The target was an OmpA family protein from the bacterium Flavobacterium cerinum; such proteins typically anchor the outer membrane to the cell wall. The binder was an 88-residue minibinder made of three helices.

Target sequence: MNRLLLVFLLVCGFTATAQEEVDTETIPLNYNLAEITINGKVGDKIRLENLNFIGGSDKLLQESEPVLEELLKVLTDNPKLKIQIQGHVCCYIKDPSDISRKRAKAIYKYLIENGIKKRRLSFKSFDGKKPLFNIPEETEEEKAANRRVEIEIIEK

Starting binder sequence: SEELELIIQINTEIATELLEIVKNSALSKKLKKMFEKKLKKIQSDLAKGPTEKELAVIAYSLKIKADVVLRQARKAEERKRKREKKKQ

Here is the predicted structure of the unmutated complex.
Amino acid sequence: MNRLLLVFLLVCGFTATAQEEVDTETIPLNYNLAEITINGKVGDKIRLENLNFIGGSDKLLQESEPVLEELLKVLTDNPKLKIQIQGHVCCYIKDPSDISRKRAKAIYKYLIENGIKKRRLSFKSFDGKKPLFNIPEETEEEKAANRRVEIEIIEK
Amino acid sequence: SEELELIIQINTEIATELLEIVKNSALSKKLKKMFEKKLKKIQSDLAKGPTEKELAVIAYSLKIKADVVLRQARKAEERKRKREKKKQ
Repeated sequence: MNRLLLVFLLVCGFTATAQEEVDTETIPLNYNLAEITINGKVGDKIRLENLNFIGGSDKLLQESEPVLEELLKVLTDNPKLKIQIQGHVCCYIKDPSDISRKRAKAIYKYLIENGIKKRRLSFKSFDGKKPLFNIPEETEEEKAANRRVEIEIIEK
Repeated sequence: SEELELIIQINTEIATELLEIVKNSALSKKLKKMFEKKLKKIQSDLAKGPTEKELAVIAYSLKIKADVVLRQARKAEERKRKREKKKQ
């Protein structure tokens, strides 16, 4: 008997419509996809964590499958959700290889191949034009922070 | 509320069951460590007595993780079976 599946289905009925209570100590949460889905608004952005590509390419490493499956689950659970996938690079204001756009496109294609309708998705690159840290960066950590893929809520 | 405490308990039990599934799976060591870290953080946050608003986020994060853990464990088992078949 698959008891874990049965317990899982019961949890799926939990609602997000909680009445706000502001006087209690809050737990510091770091649940980007769950947080943006429940509490996010149009225009809110999150970084896709643990998203790794083969160096210099748009080829996703197998270790990136979990974050892509999480995104797929969120989009499947929330059929009104529309997102834009946004690529960013470090090091250059204008990306000479166009790699951030190719990486955003790879994620876009993954979602379409797994059943998400094209009208719910778009992608683009900002190259290095929207860095978290000024270019030229001072550290490898700053470069890694600028080198990212984000999603933005377009519609909820 | 009493409902809130029950939901916390159910989610804690689910996280425990998922940790056991990860431990016993054919997943790579790297993925096992990644899932274990995330599920243990969920258990820690549940143990802190979250508010109803906080619990909605934690529970949905756990729901997402459960789906992904189960899917990834199944994929890992399929890859193991294909490797064993090719050796024949």

The starting binder faced the target mainly with helices 2 and 3. From helix 2, Leu31, Met34 and Phe35 lay against the target's Pro66. From helix 3, Val57, Ile58 and Ile64 covered a patch that included the target's Tyr31, Ala34 and Ile38, while Tyr60 reached its Asp77 and Asn78. Charged residues ringed this core: Lys30 paired with the target's Glu63, Lys65 with Glu70, Lys75 with Glu69 and Arg79 with Glu65. Helix 1 added Ile7 and Ile14, near the target's Phe14 and Val7.

Structures and effects alike were computed, with no experiment behind them. Each design below altered the best one so far, called the reference, and replaced it only if predicted to bind better.

The first design changed valine 57 to methionine and arginine 79 to asparagine, both in helix 3. Val57 had packed against the target's Leu29, Tyr31, Ala34, Glu35 and Ile38; Arg79 had rested on Gln62 and formed a salt bridge with Glu65. In terms of binding the target, the two edits presumably made the binder far inferior to the reference, which was kept. The model found no trustworthy placement, so no new contacts could be read. Losing the positive charge opposite Glu65 may have contributed.

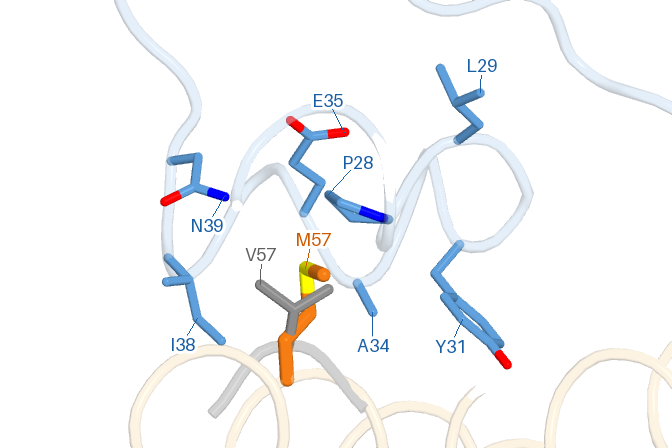
Valine 57 to methionine, old side chain gray and new one orange, with the target's Leu29, Tyr31, Ala34 and Ile38 in blue. Here and below, any dashes link polar atoms that lie close in one sampled model; the text counts only contacts that most of the models share.

The next design combined aspartate 45 to lysine, valine 57 to tyrosine, isoleucine 64 to alanine and arginine 71 to asparagine. Asp45, in helix 2, had hydrogen-bonded to the target's Tyr31. In helix 3, Val57 had covered the patch just described, Ile64 had sat on Ala34, Glu70 and Val74, and Arg71 had lain along Glu69. What this set did to predicted binding was weaken it severely, and the reference stayed. The binder's position became uncertain. Alanine's smaller nonpolar surface at 64 was one likely cost among four edits.

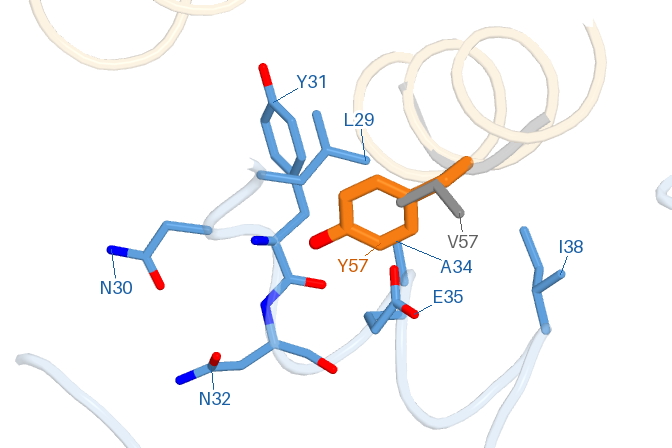
Valine 57 to tyrosine, laid onto the earlier design's pose, near the target's Leu29, Tyr31, Ala34 and Ile38.

Consider lysine 30 to histidine, aspartate 45 to leucine, glutamate 52 to leucine and arginine 79 to glutamine. Lys30 had bridged to the target's Glu63, Asp45 had bonded to Tyr31, Glu52 had touched Ala18, and Arg79 had held Gln62 and Glu65. Together the edits were predicted to hurt binding badly, so none was carried forward. Without a reliable pose, nothing showed which of the four mattered.

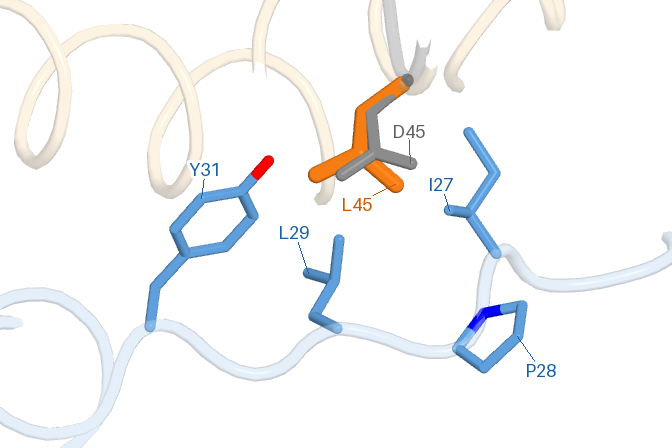
Aspartate 45 to leucine, laid onto the earlier design's pose, near the target's Ile27, Pro28, Leu29 and Tyr31.

Another design paired glutamate 17 to alanine, in helix 1, with isoleucine 64 to arginine, in helix 3. Glu17 had made no steady contact with the target; Ile64 had packed on its Ala34, Glu70 and Val74. Introduced into this binder, the pair was a large predicted setback for binding, and the reference did not change. Again the complex could not be placed with confidence. Arginine probably put a charge where a nonpolar side chain had suited Ala34 and Val74.

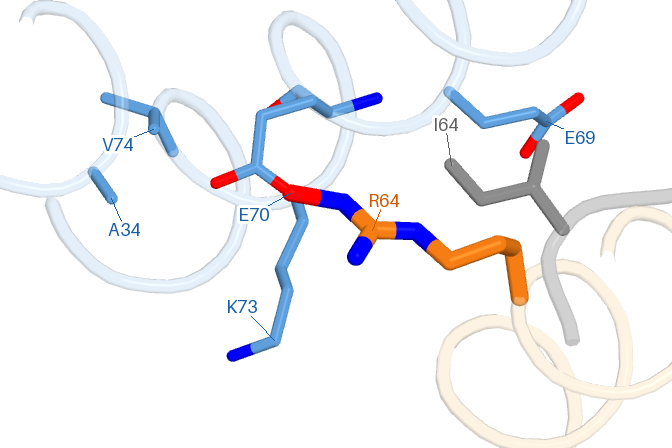
Isoleucine 64 to arginine, with the target's Ala34, Glu70, Lys73 and Val74.

Asparagine 11 to aspartate, in helix 1, came with lysine 29 to proline, near the start of helix 2. Neither original residue had touched the target steadily. Given these edits, the variant was expected to surpass the reference in binding, and it became the new reference with both edits. Neither Asp11 nor Pro29 gained a steady contact, so the interface did not explain the improvement.

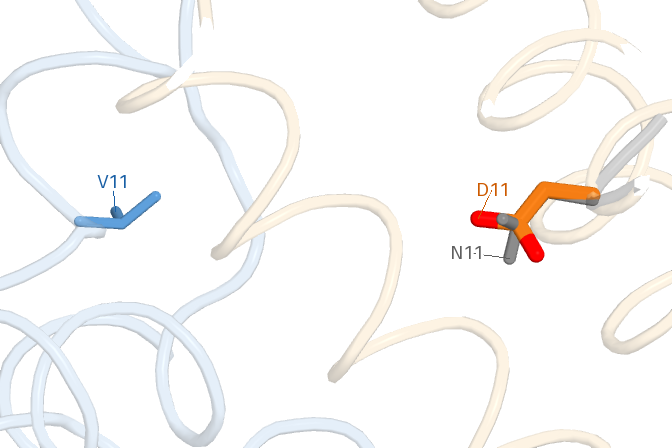
Asparagine 11 to aspartate, with the target's Val11.

Next came proline 50 to arginine, in the loop before helix 3, and glutamate 54 to alanine, within that helix. Pro50 had packed on the target's Ile27. Glu54 had lain against Thr26 and Ile27, and its side chain had hydrogen-bonded to the backbone of Ile27. In terms of binding the target, this pair presumably left the binder far inferior to the reference, which stood. The predicted pose was no longer dependable. Alanine could not replace the hydrogen bond from Glu54, a plausible part of the loss.

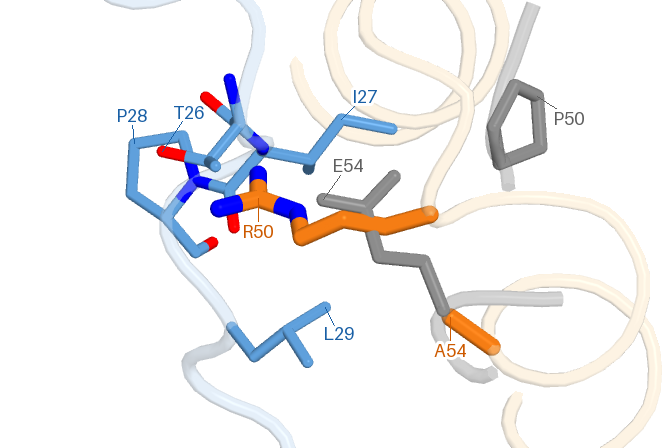
Proline 50 to arginine and glutamate 54 to alanine, laid onto the earlier design's pose, near the target's Thr26, Ile27 and Leu29.

The following design changed lysine 41 to tyrosine, in helix 2, and lysine 63 to glutamine, in helix 3. Lys41 had only grazed the target's Pro28, Asn30 and Tyr31, while Lys63 had sat close to Lys73, another positive charge. What the two edits did to predicted binding was strengthen it, and both entered the reference. Tyr41 touched the same residues just as lightly, but Gln63 now packed on Lys73. Nearby, Lys38 packed on Asn30, and the side chains of Ser61 and Lys65 hydrogen-bonded to its backbone; Val57 lost Ile38. Relief of charge repulsion at 63 may have helped.

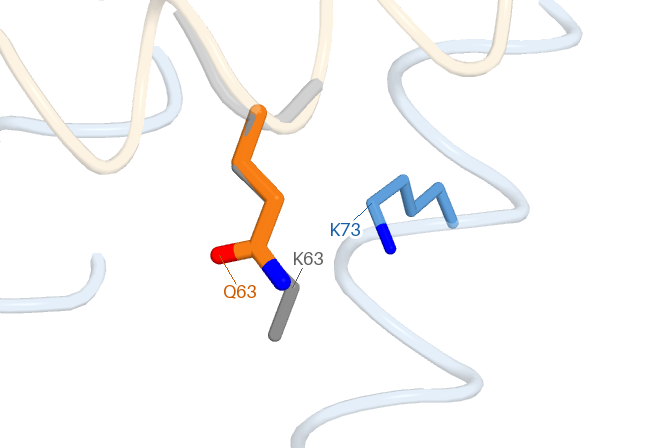
Lysine 63 to glutamine, with the target's Lys73.

Consider lysine 30 to histidine with tyrosine 41 to phenylalanine, both in helix 2. Lys30 had packed on and bridged to the target's Glu63; Tyr41 had brushed Pro28, Asn30 and Tyr31. The pair was predicted to leave binding about the same, and the reference was retained. His30 made only slight contact with Glu63, whereas Phe41 packed more firmly on Pro28 and Tyr31. One change may have offset the other.

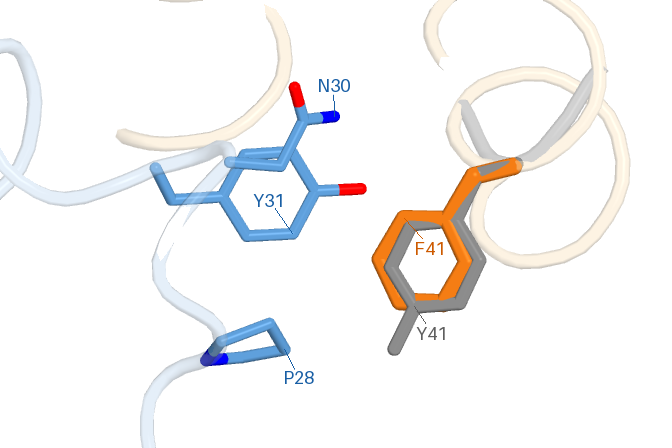
Tyrosine 41 to phenylalanine, with the old binder laid onto the new pose, near the target's Pro28, Asn30 and Tyr31.

Lysine 38 to arginine, in helix 2, was joined by isoleucine 64 to tyrosine, in helix 3. Lys38 had packed on the target's Asn30, and Ile64 on Ala34, Glu70, Lys73 and Val74. Introduced into this binder, the two edits were a large predicted setback for binding and were dropped. No firm pose emerged. Tyrosine, much bulkier than isoleucine, may have crowded the site at 64.

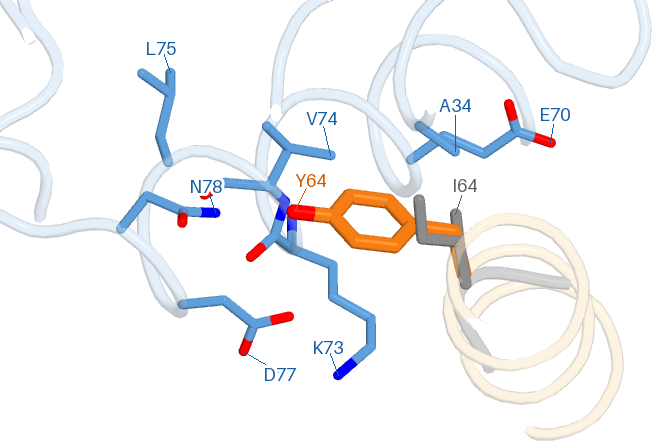
Isoleucine 64 to tyrosine, laid onto the earlier design's pose, near the target's Ala34, Glu70, Lys73 and Val74.

Valine 57 and isoleucine 64, in helix 3, were each changed to leucine. In the reference, Val57 packed on the target's Tyr31, Ala34 and Glu35, and Ile64 on Ala34, Glu70, Lys73 and Val74. Given both edits, the variant was expected roughly to equal the reference, which remained in place. Leu57 kept its contacts and added Ile38; Leu64 kept all of its own. Tyr60 exchanged a hydrogen bond with Asn78 for one with Thr37. Leucine probably served because it, too, is nonpolar and of moderate size.

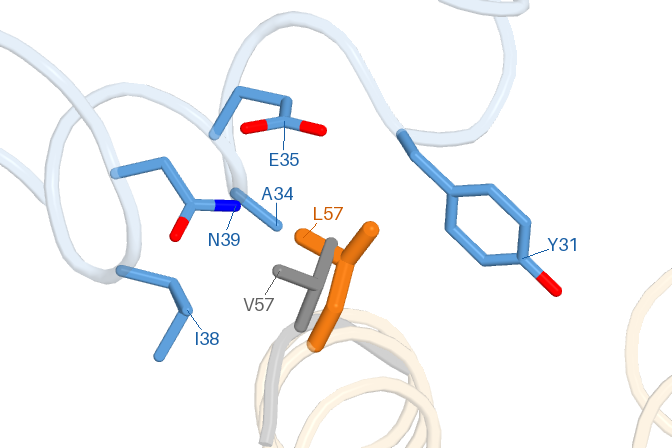
Valine 57 to leucine, with the target's Tyr31, Ala34, Glu35 and Ile38.

Arginine 71 to histidine and lysine 75 to arginine fell farther along helix 3. Arg71 had packed on the target's Glu69, and Lys75 had bridged to Glu65 and Glu69. In terms of binding the target, the pair presumably made the binder far inferior to the reference, which was unaltered. Yet His71 still packed on Glu69 and added a hydrogen bond to it, and Arg75 preserved both salt bridges. The contacts did not account for the decline.

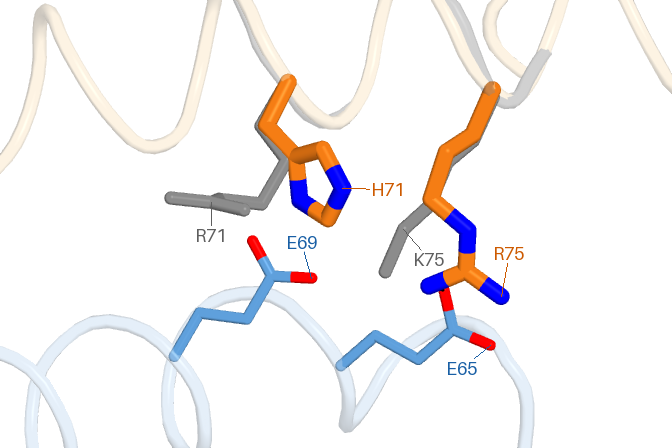
Arginine 71 to histidine and lysine 75 to arginine, with the old binder laid onto the new pose, near the target's Glu65 and Glu69.

The next design joined lysine 30 to isoleucine with arginine 71 to tyrosine. Lys30 had paired with the target's Glu63, and Arg71 had packed on Glu69. What these edits did to predicted binding was weaken it greatly, and the reference was kept. Tyr71 still lay on Glu69, but Ile30 found no steady partner, and the binder shifted. Met34 and Phe35 both left Pro66, a loss of nonpolar contact that may have been costly.

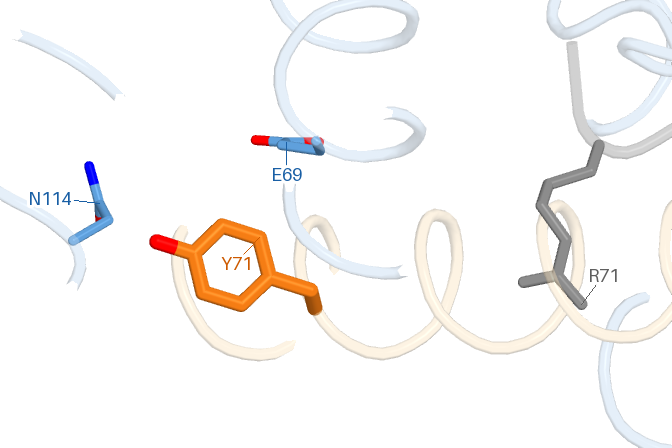
Arginine 71 to tyrosine, with the old binder laid onto the new pose, near the target's Glu69 and Asn114.

Consider phenylalanine 35 to histidine, aspartate 45 to leucine, glutamine 63 to arginine and lysine 75 to glycine. Phe35 had packed on the target's Pro66; Asp45 had packed on and hydrogen-bonded to Tyr31; Gln63 had rested on Lys73; Lys75 had bridged to Glu65 and Glu69. Binding was predicted to be about the same, and the reference did not move. The binder shifted slightly in its contacts: His35 stayed on Pro66 and Leu45 on Tyr31, while Arg63 and Gly75 had no steady partners. Histidine's aromatic ring may have helped it stand in for phenylalanine.

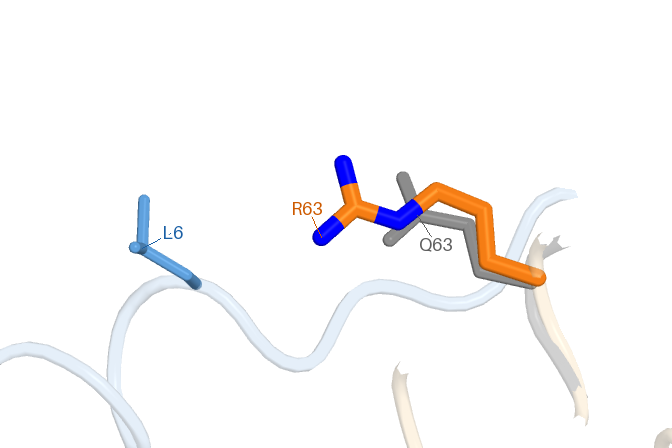
Glutamine 63 to arginine, with the old binder laid onto the new pose, near the target's Leu6.

Tyrosine 41 to asparagine was combined with lysine 75 to arginine. Tyr41 had lightly touched the target's Pro28, Asn30 and Tyr31; Lys75 had bridged to Glu65 and Glu69. Introduced into this binder, the pair was a clear predicted setback for binding, so neither edit was kept. Arg75 held both salt bridges, but Asn41 only skimmed Tyr31, and Ser61 lost its hydrogen bond to the backbone of Asn30. Asparagine's shorter side chain may have reached too little of the target.

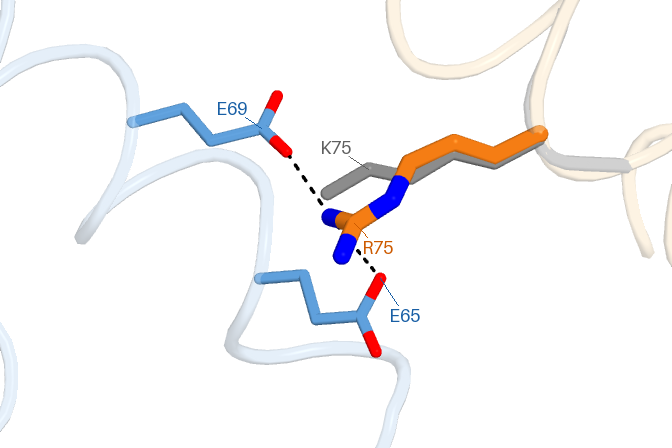
Lysine 75 to arginine, with the old binder laid onto the new pose, near the target's Glu65 and Glu69.

Four edits came next: lysine 30 to glutamate, serine 61 to isoleucine, glutamine 72 to asparagine and arginine 79 to glutamate. Lys30 had paired with the target's Glu63 and Arg79 with Glu65. Ser61 had packed on Tyr31 and bonded to the backbone of Asn30, and Gln72 had bonded to Glu65 and Glu69. Given this set, the variant was expected to fall far short of the reference, which survived. Its pose was unreliable. Glutamates at 30 and 79 probably introduced repulsion near the target's own glutamates.

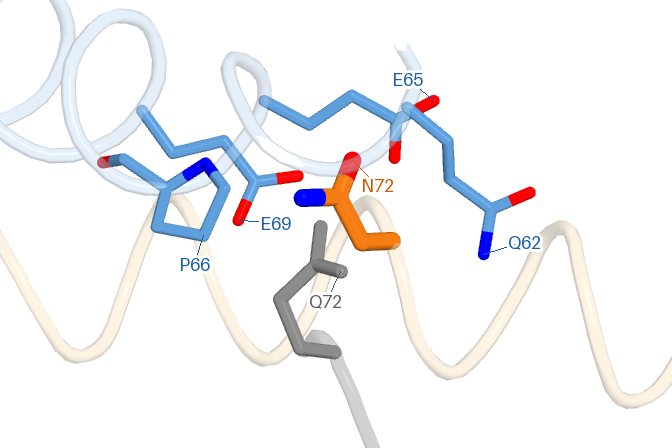
Glutamine 72 to asparagine, laid onto the earlier design's pose, near the target's Gln62, Glu65, Pro66 and Glu69.

Lysine 75 to threonine was tried with arginine 79 to lysine, at the far end of helix 3. Lys75 had bridged to the target's Glu65 and Glu69, and Arg79 to Glu65. In terms of binding the target, the two edits presumably made the binder far inferior to the reference, which was left intact. No pose could be trusted. Threonine removed a charge, but glycine at 75 had been tolerated in other company, so the cause remained open.

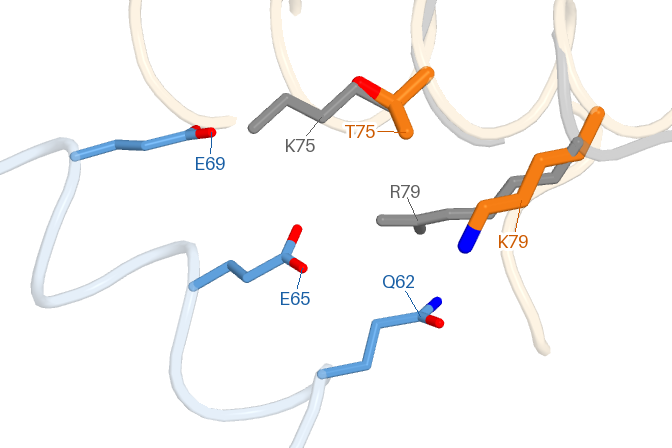
Lysine 75 to threonine and arginine 79 to lysine, laid onto the earlier design's pose, near the target's Gln62, Glu65 and Glu69.

Isoleucine 10 to threonine, in helix 1, was grouped with three edits in helix 2: lysine 30 to leucine, lysine 38 to aspartate and tyrosine 41 to lysine. Ile10 had no steady contact; Lys30 had paired with the target's Glu63, Lys38 had packed on Asn30, and Tyr41 had grazed Pro28, Asn30 and Tyr31. What the group did to predicted binding was strengthen it, and all four edits entered the reference. The binder shifted. Leu30 still packed on Glu63, Asp38 packed on Leu29 and hydrogen-bonded to its backbone, and Lys41 packed on Leu29. The new contacts at Leu29 may have outweighed the lost salt bridge, though no single edit could be credited.

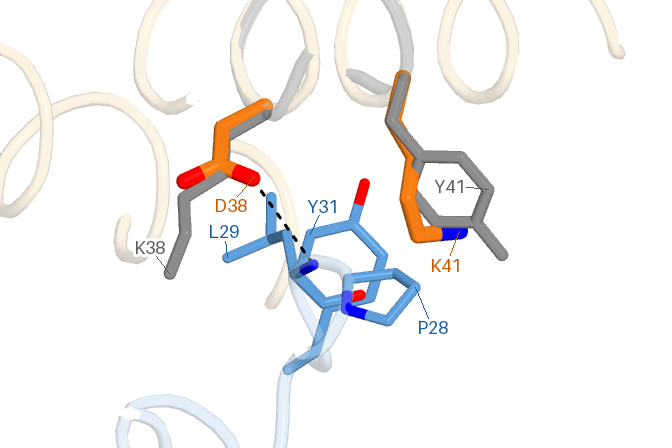
Lysine 38 to aspartate and tyrosine 41 to lysine, with the old binder laid onto the new pose, near the target's Pro28, Leu29 and Tyr31.

That design was the overall best, predicted to bind far better than the starting binder, with a confidently modelled interface. Position 41 had returned to its original lysine.

Final binder sequence: SEELELIIQTDTEIATELLEIVKNSALSPLLKKMFEKDLKKIQSDLAKGPTEKELAVIAYSLQIKADVVLRQARKAEERKRKREKKKQ

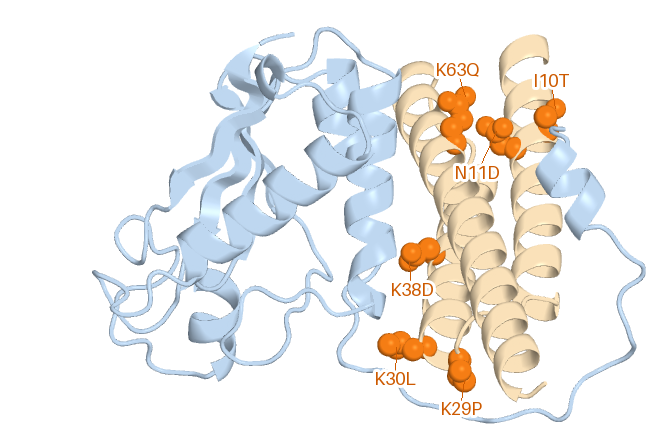
The whole final complex, target pale blue and binder pale orange, with side chains that differ from the start shown as orange spheres.

For this target, the predictions favor a nonpolar core built from helices 2 and 3. Leu31, Met34 and Phe35 meet the target's Pro66, where histidine at 35 was also tolerated. Positions 57 and 64 suit medium-sized nonpolar side chains: valine or leucine at 57, isoleucine or leucine at 64. Alanine, arginine and tyrosine at 64 all appeared in much weaker designs, though always with other edits. Tyr60, unchanged throughout, reaches Asp77 and Asn78.

Around that core, the target's Glu65, Glu69 and Glu70 favor positive or hydrogen-bonding partners, supplied by Lys65, Gln72, Lys75 and Arg79. Every design that altered 71 or 79 fared much worse, so keeping both arginines is prudent, although neither was tested alone. Lys75 is less clear-cut, and the salt bridge from position 30 to Glu63 seems dispensable, since leucine there belonged to the best design. Near Leu29, Asp38 and Lys41 work well together in the model. Glutamine at 63 is a reasonable choice beside Lys73, with its separate benefit unproven. The predictions advise against adding negative charge opposite the target's glutamates, or polar or oversized groups at 64. They also caution that preserved contacts do not guarantee preserved binding.